User: Which surface of this ABM domain-containing protein does my 64-residue minibinder cover?

Target: MAVIVTVEMPGGTQEQYEETIRLLEAADWFPVEGFLAHAAGPDGTGGWRVVDFWESEDAFLAFVEKARPIFEQAGVRTILPSVQQAVNVMLK

Starting binder: SNEEEKELTYLRLYLKDKNGNVVKTLPVGFPPETEEEIEELVEFVKEYFGVDDIEVKIEKLVVR

In silico complex, binder last:
Amino acid sequence: MAVIVTVEMPGGTQEQYEETIRLLEAADWFPVEGFLAHAAGPDGTGGWRVVDFWESEDAFLAFVEKARPIFEQAGVRTILPSVQQAVNVMLK
Amino acid sequence: SNEEEKELTYLRLYLKDKNGNVVKTLPVGFPPETEEEIEELVEFVKEYFGVDDIEVKIEKLVVR
Repeated sequence: MAVIVTVEMPGGTQEQYEETIRLLEAADWFPVEGFLAHAAGPDGTGGWRVVDFWESEDAFLAFVEKARPIFEQAGVRTILPSVQQAVNVMLK
Repeated sequence: SNEEEKELTYLRLYLKDKNGNVVKTLPVGFPPETEEEIEELVEFVKEYFGVDDIEVKIEKLVVR
């Protein structure tokens, strides 16, 4: 079942996010199955927010496990993912 | 393929309003190792999202 994942990263910065992306793109296991879409930006409070769409929650969780060392290396300390059913996902 | 299956243990937090309704769920991919650390996470999350209660379940996922 497809999911919407809203990730709150209190105190997360654009620099940390961009470093995370650089490290992910350099990883030999990236990209992963089940990824649909990703949007990210400042949350208006000095933190960072990501909204993801995944084919399943299990796919998201498997990704997070693989990405854990990358999050740590980029200095991302707090990741609070909120998961809900995606009844529909429309991409251009 | 089954060749490098791993079992992940994570916490699922069910965030509840004052009436006991689940308003948000958070699968925390790297659970704290101690009961004290879990309690600290729960209090932080409760305050961050402004909810009244959190139910915690330990869940497992097999990753291929």

Expert: It covers an exposed strand edge and the neighbouring helical face. The binder's second strand pairs with that edge, while its other strands and its helix supply side chains on either flank. All structures and binding outcomes here are computed predictions, with no measurement behind them.

User: Rate Phe30Ile in the binder: helps, hurts, or neutral?

Expert: Neutral, by prediction. In this loop, phenylalanine rests against target Val64 and Arg68, whereas the smaller isoleucine reaches only Arg68. That loss appears to cost little. The starting design remains the incumbent, the best so far, on which each round builds.

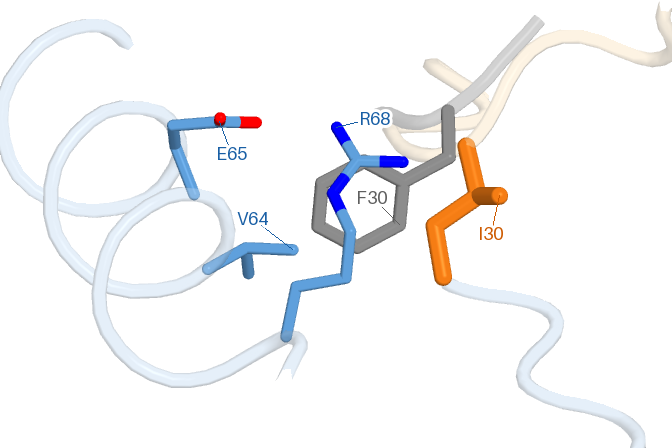
Phe30Ile near target Val64, Glu65 and Arg68, with the old side chain gray, the new one orange and target residues blue. The close-ups each come from a single predicted structure, whose polar contacts are dashed; a bond that most other predictions lack is treated as absent in the text.

User: Should I expect Thr25Ser to boost binding?

Expert: Yes, a boost is predicted, and serine is carried forward. This second-strand position keeps its backbone pairing with target Val83 but loses another hydrogen bond to that residue, and binder Lys24 leaves target Ser82. These losses don't explain the gain.

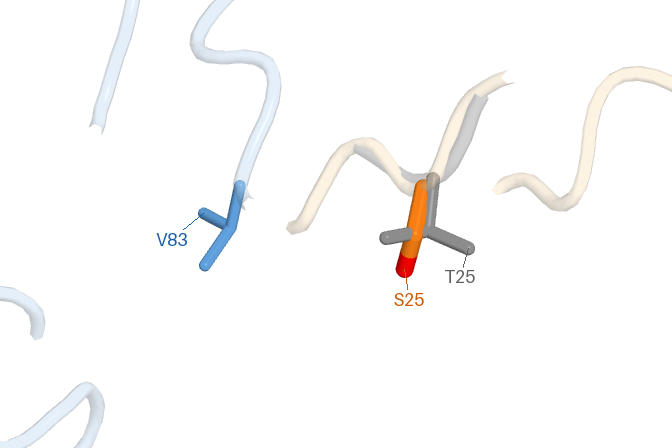
Thr25Ser beside target Val83.

User: Does Glu3Arg+Phe49Ile make this binder stickier?

Expert: No, it is predicted to be far less sticky, and no reliable complex emerges. Binder Glu3, in a loop, has no stable target contact, while helix residue Phe49 meets target Glu8 and Leu80. Losing that ring is the likelier cause, but the paired mutations can't be separated.

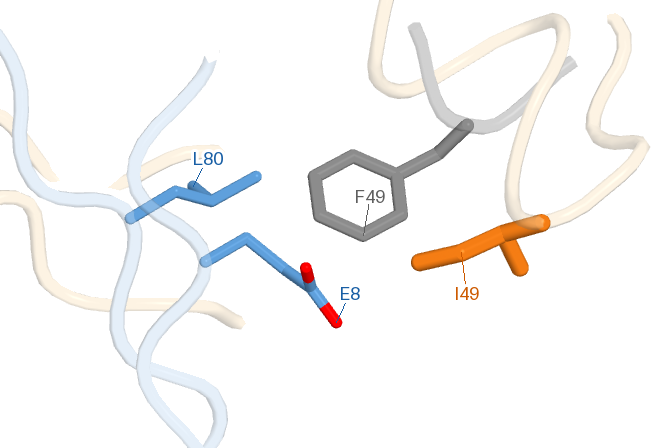
Phe49Ile beside target Glu8 and Leu80.

User: How does Val28Ile rate: helpful, harmful, or neutral?

Expert: Helpful in the model, so it joins the incumbent. Both residues only graze target Ile79 and Pro81 from the second strand, but binder Val45 now meets target Leu80. The extra carbon may adjust nearby packing while preserving the branched shape that suits a strand.

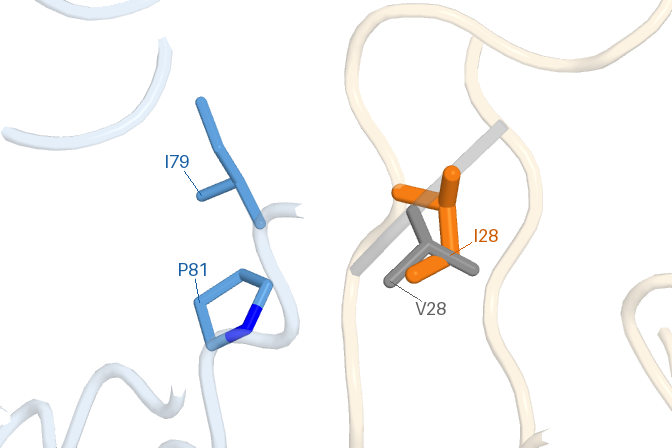
Val28Ile near target Ile79 and Pro81.

User: Should I expect a boost from Arg12Tyr?

Expert: No, expect a steep decline. Arginine on the first strand forms a salt bridge with target Glu57, and with tyrosine the binder has no dependable placement. A neutral ring probably cannot replace that charge pairing, so arginine stays.

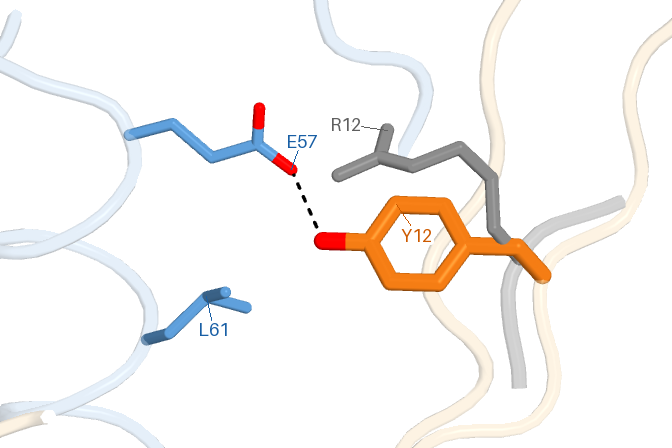
Arg12Tyr near target Glu57 and Leu61.

User: Does Tyr48Lys make it stickier?

Expert: No, far less sticky, the model predicts. This helix tyrosine lies against target Glu8, Pro10 and Leu80, and hydrogen-bonds to Glu8. Lysine leaves the binding arrangement uncertain. Its charge might seem suited to glutamate, but it lacks the ring's broad packing surface.

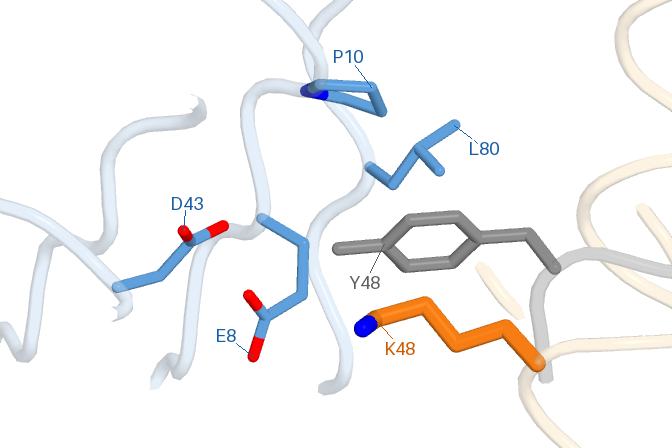
Tyr48Lys among target Glu8, Pro10, Asp43 and Leu80.

User: Rate Leu26His: helps, hurts, or neutral?

Expert: It hurts predicted binding badly. Leucine on the second strand fits against target Leu80, Pro81 and Ser82, while histidine yields no trustworthy complex. A polar ring is plausibly a poor match for this largely nonpolar patch.

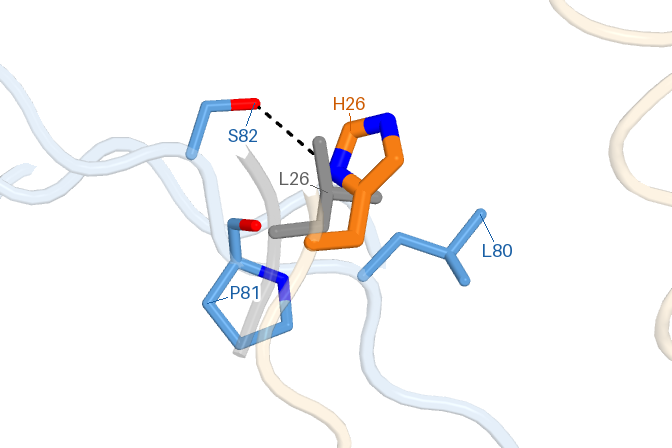
Leu26His beside target Leu80, Pro81 and Ser82.

User: Should I expect Phe44Thr to boost binding?

Expert: No, expect a decline. Phenylalanine reaches from the binder's helix to target Pro10, and threonine, probably too short, holds no lasting contact. Binder Phe30 picks up target Ile79, but the incumbent stands.

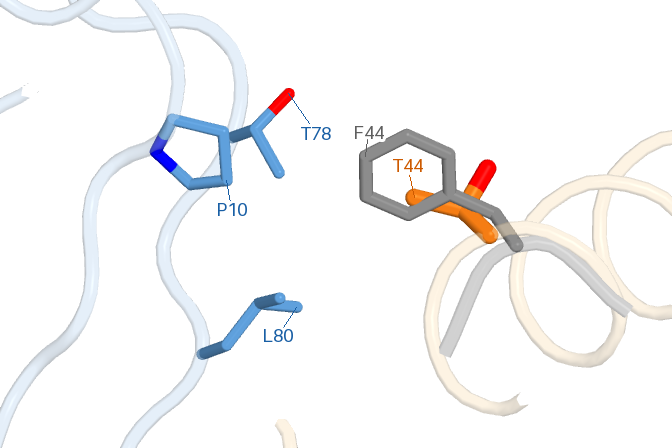
Phe44Thr near target Pro10, Thr78 and Leu80.

User: Does Pro27Val+Gly29Pro make it stickier?

Expert: Yes, stickier by prediction, and both are kept. Binder Pro27 touches target Leu61, Pro81 and Val83. Valine keeps the Leu61 and Val83 contacts and forms a backbone hydrogen bond with Pro81, having the amide hydrogen that proline lacks. In the following loop, Gly29 has no steady partner, whereas proline nestles against target Val64 and Pro81 and may stiffen the backbone.

Elsewhere, binder Lys24 regains target Ser82, binder Leu26 and Val45 lose target Leu80, and binder Tyr48 loses its hydrogen bond to target Glu8. Better strand pairing and loop packing could both contribute, but this round isolates neither.

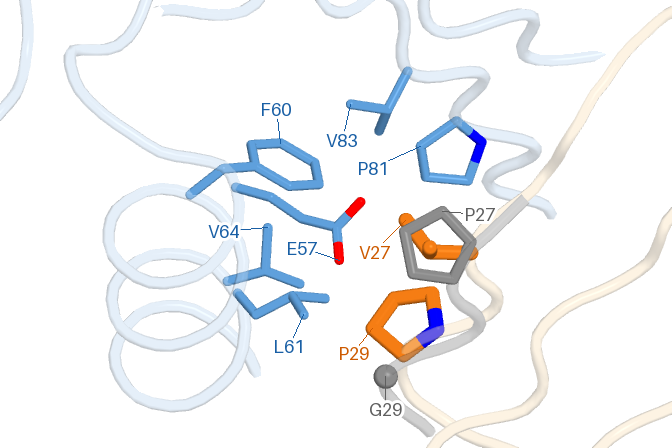
Pro27Val+Gly29Pro among target Phe60, Leu61, Val64, Pro81 and Val83.

User: Rate Phe30Tyr: helps, hurts, or neutral?

Expert: Neutral in the model, so phenylalanine stays. Both rings contact target Val64, Arg68 and Phe71, and tyrosine adds a hydrogen bond to the Val64 backbone. That bond may only repay the cost of taking the hydroxyl out of water.

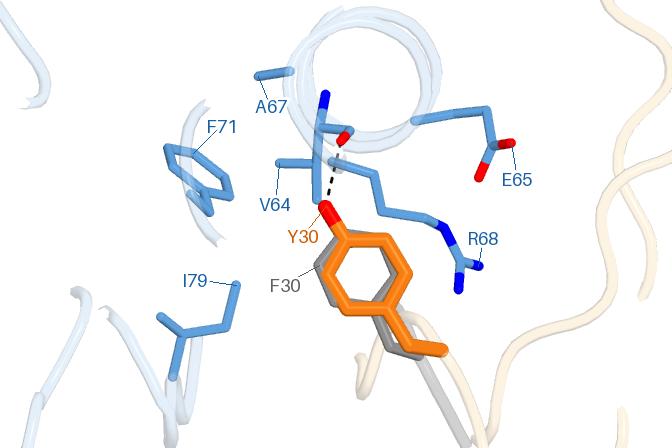
Phe30Tyr near target Val64, Arg68 and Phe71.

User: Should I expect Pro29Met to strengthen binding?

Expert: No, expect it to weaken. Methionine keeps target Val64 but trades target Pro81 for Leu61. Binder Leu26 also loses target Pro81, and binder Val27 loses target Val83, suggesting that the rigid proline helps seat the adjoining strand.

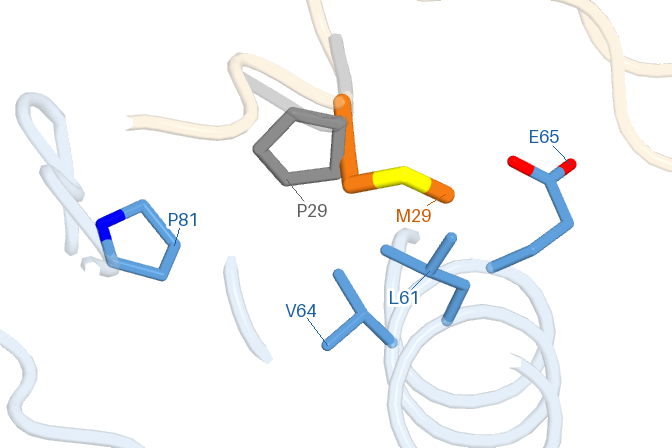
Pro29Met among target Leu61, Val64, Glu65 and Pro81.

User: Does Tyr48Lys make the present incumbent stickier?

Expert: No, again far less sticky in the prediction. Tyrosine covers target Glu8, Pro10 and Leu80, while lysine merely brushes the latter two. Binder Val27 gains packing against target Pro81 without rescuing the design. Since tyrosine has no hydrogen bond to Glu8 in this incumbent, its value probably lies in the ring.

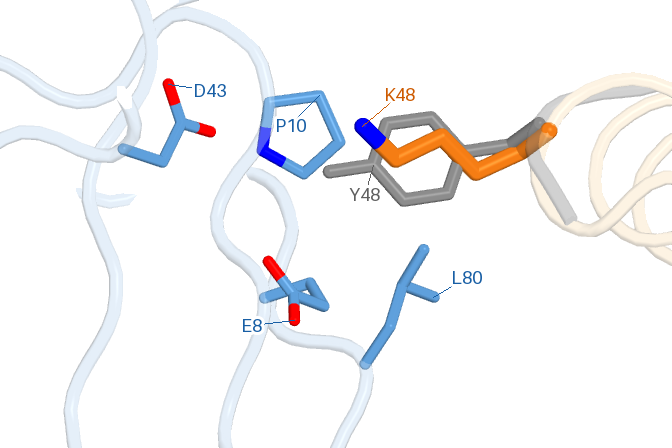
Tyr48Lys near target Glu8, Pro10, Asp43 and Leu80.

User: Does Leu61Phe in the binder help, hurt, or do neither?

Expert: It is predicted to hurt. This third-strand leucine touches Asp58 and the target's own Leu61. Phenylalanine keeps both and adds target Ala62, so the contacts don't account for the decline.

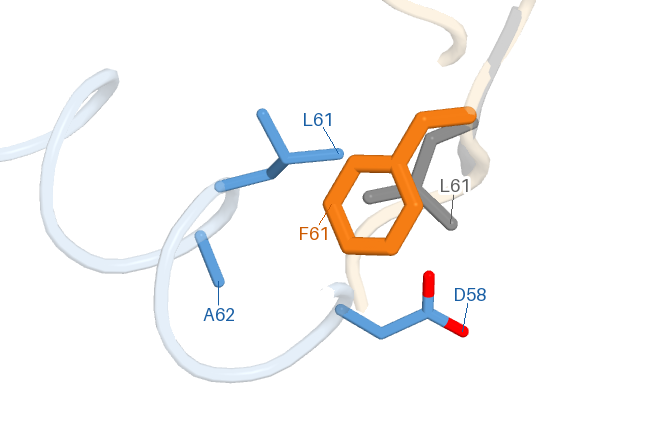
Binder Leu61Phe beside target Asp58, Leu61 and Ala62.

User: Should I expect a boost from Leu41Trp?

Expert: No, a decline is expected. This helix leucine makes no consistent target contact, while tryptophan reaches target Leu80. Its bulk may disturb the binder's own packing, though the contacts alone give no reason.

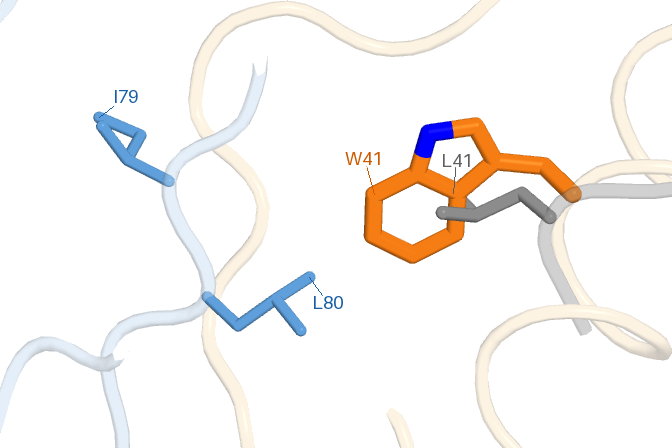
Leu41Trp near target Ile79 and Leu80.

User: Does Lys6Asn make it stickier?

Expert: No, about equally sticky as modelled, so the incumbent holds. Lysine on the first strand leans on target Glu65 and forms a salt bridge with it, and asparagine does neither. Competition from water may make this charge pair worth little.

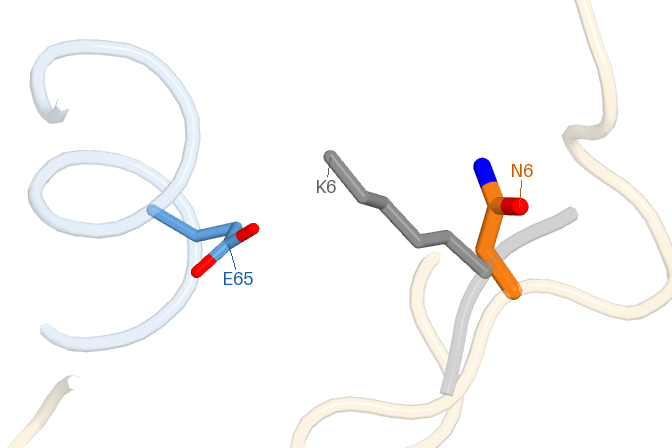
Lys6Asn beside target Glu65.

User: Rate Ser25Thr: helps, hurts, or neutral?

Expert: It helps predicted binding and is kept. Both residues pair with the backbone of target Val83, but threonine, with its extra methyl, also packs against that valine. Serine wins the earlier comparison, so the preference seems to depend on context, perhaps because positions 27 to 29 now seat the strand differently.

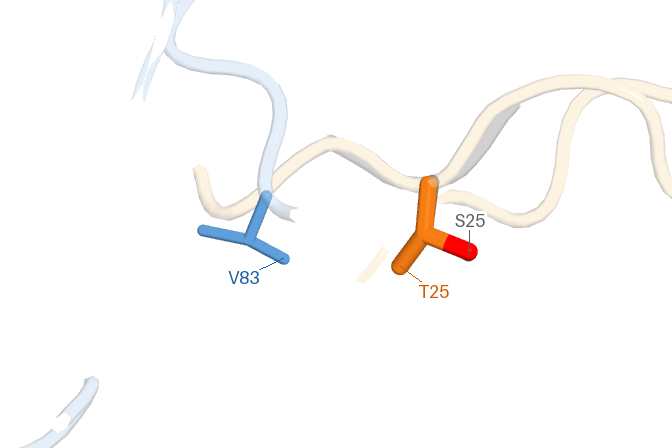
Ser25Thr beside target Val83.

User: Should I expect Phe30Tyr to boost binding in this incumbent?

Expert: No, expect essentially no change, and phenylalanine stays. It contacts target Val64, Glu65, Arg68 and Phe71. Tyrosine again hydrogen-bonds to the Val64 backbone but gives up Glu65 and Phe71, possibly an even trade.

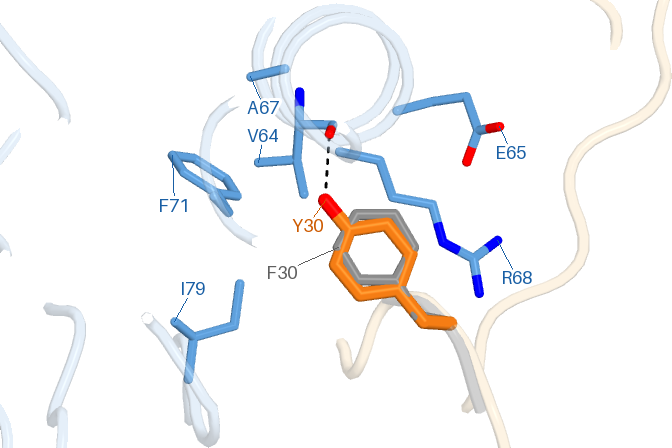
Phe30Tyr among target Val64, Glu65, Arg68 and Phe71.

User: Which design is best overall?

Expert: The one carrying Pro27Val+Val28Ile+Gly29Pro, with position 25 back at threonine. It is predicted to bind far better than the start, with a confidently modelled interface.

Its sequence: SNEEEKELTYLRLYLKDKNGNVVKTLVIPFPPETEEEIEELVEFVKEYFGVDDIEVKIEKLVVR

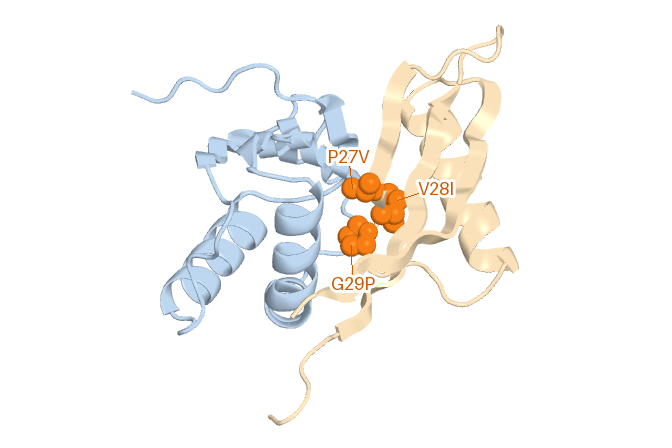
The whole final complex, with the target pale blue, the binder pale orange and the side chains of Pro27Val+Val28Ile+Gly29Pro as orange spheres.

User: What does this target want from a binder?

Expert: The predictions favor a strand that pairs with the backbone of target Pro81 and Val83, surrounded by nonpolar packing. On the binder, that means leucine at 26, isoleucine at 28, and valine at 27 together with proline at 29. In that setting, threonine is preferred to serine at 25.

They also favor aromatic rings at binder positions 44 and 48, and probably 49, over the patch formed by target Glu8, Pro10 and Leu80, plus arginine at 12 opposite target Glu57. Binder position 30 tolerates phenylalanine, tyrosine or isoleucine where each is tried, and the salt bridge from binder Lys6 looks dispensable.

The models argue against swapping the helix rings for small or charged residues, putting histidine at 26, or replacing Arg12 with a neutral ring. They also disfavor methionine at 29 and bulky aromatics at binder positions 41 and 61, even though those rings touch more of the target.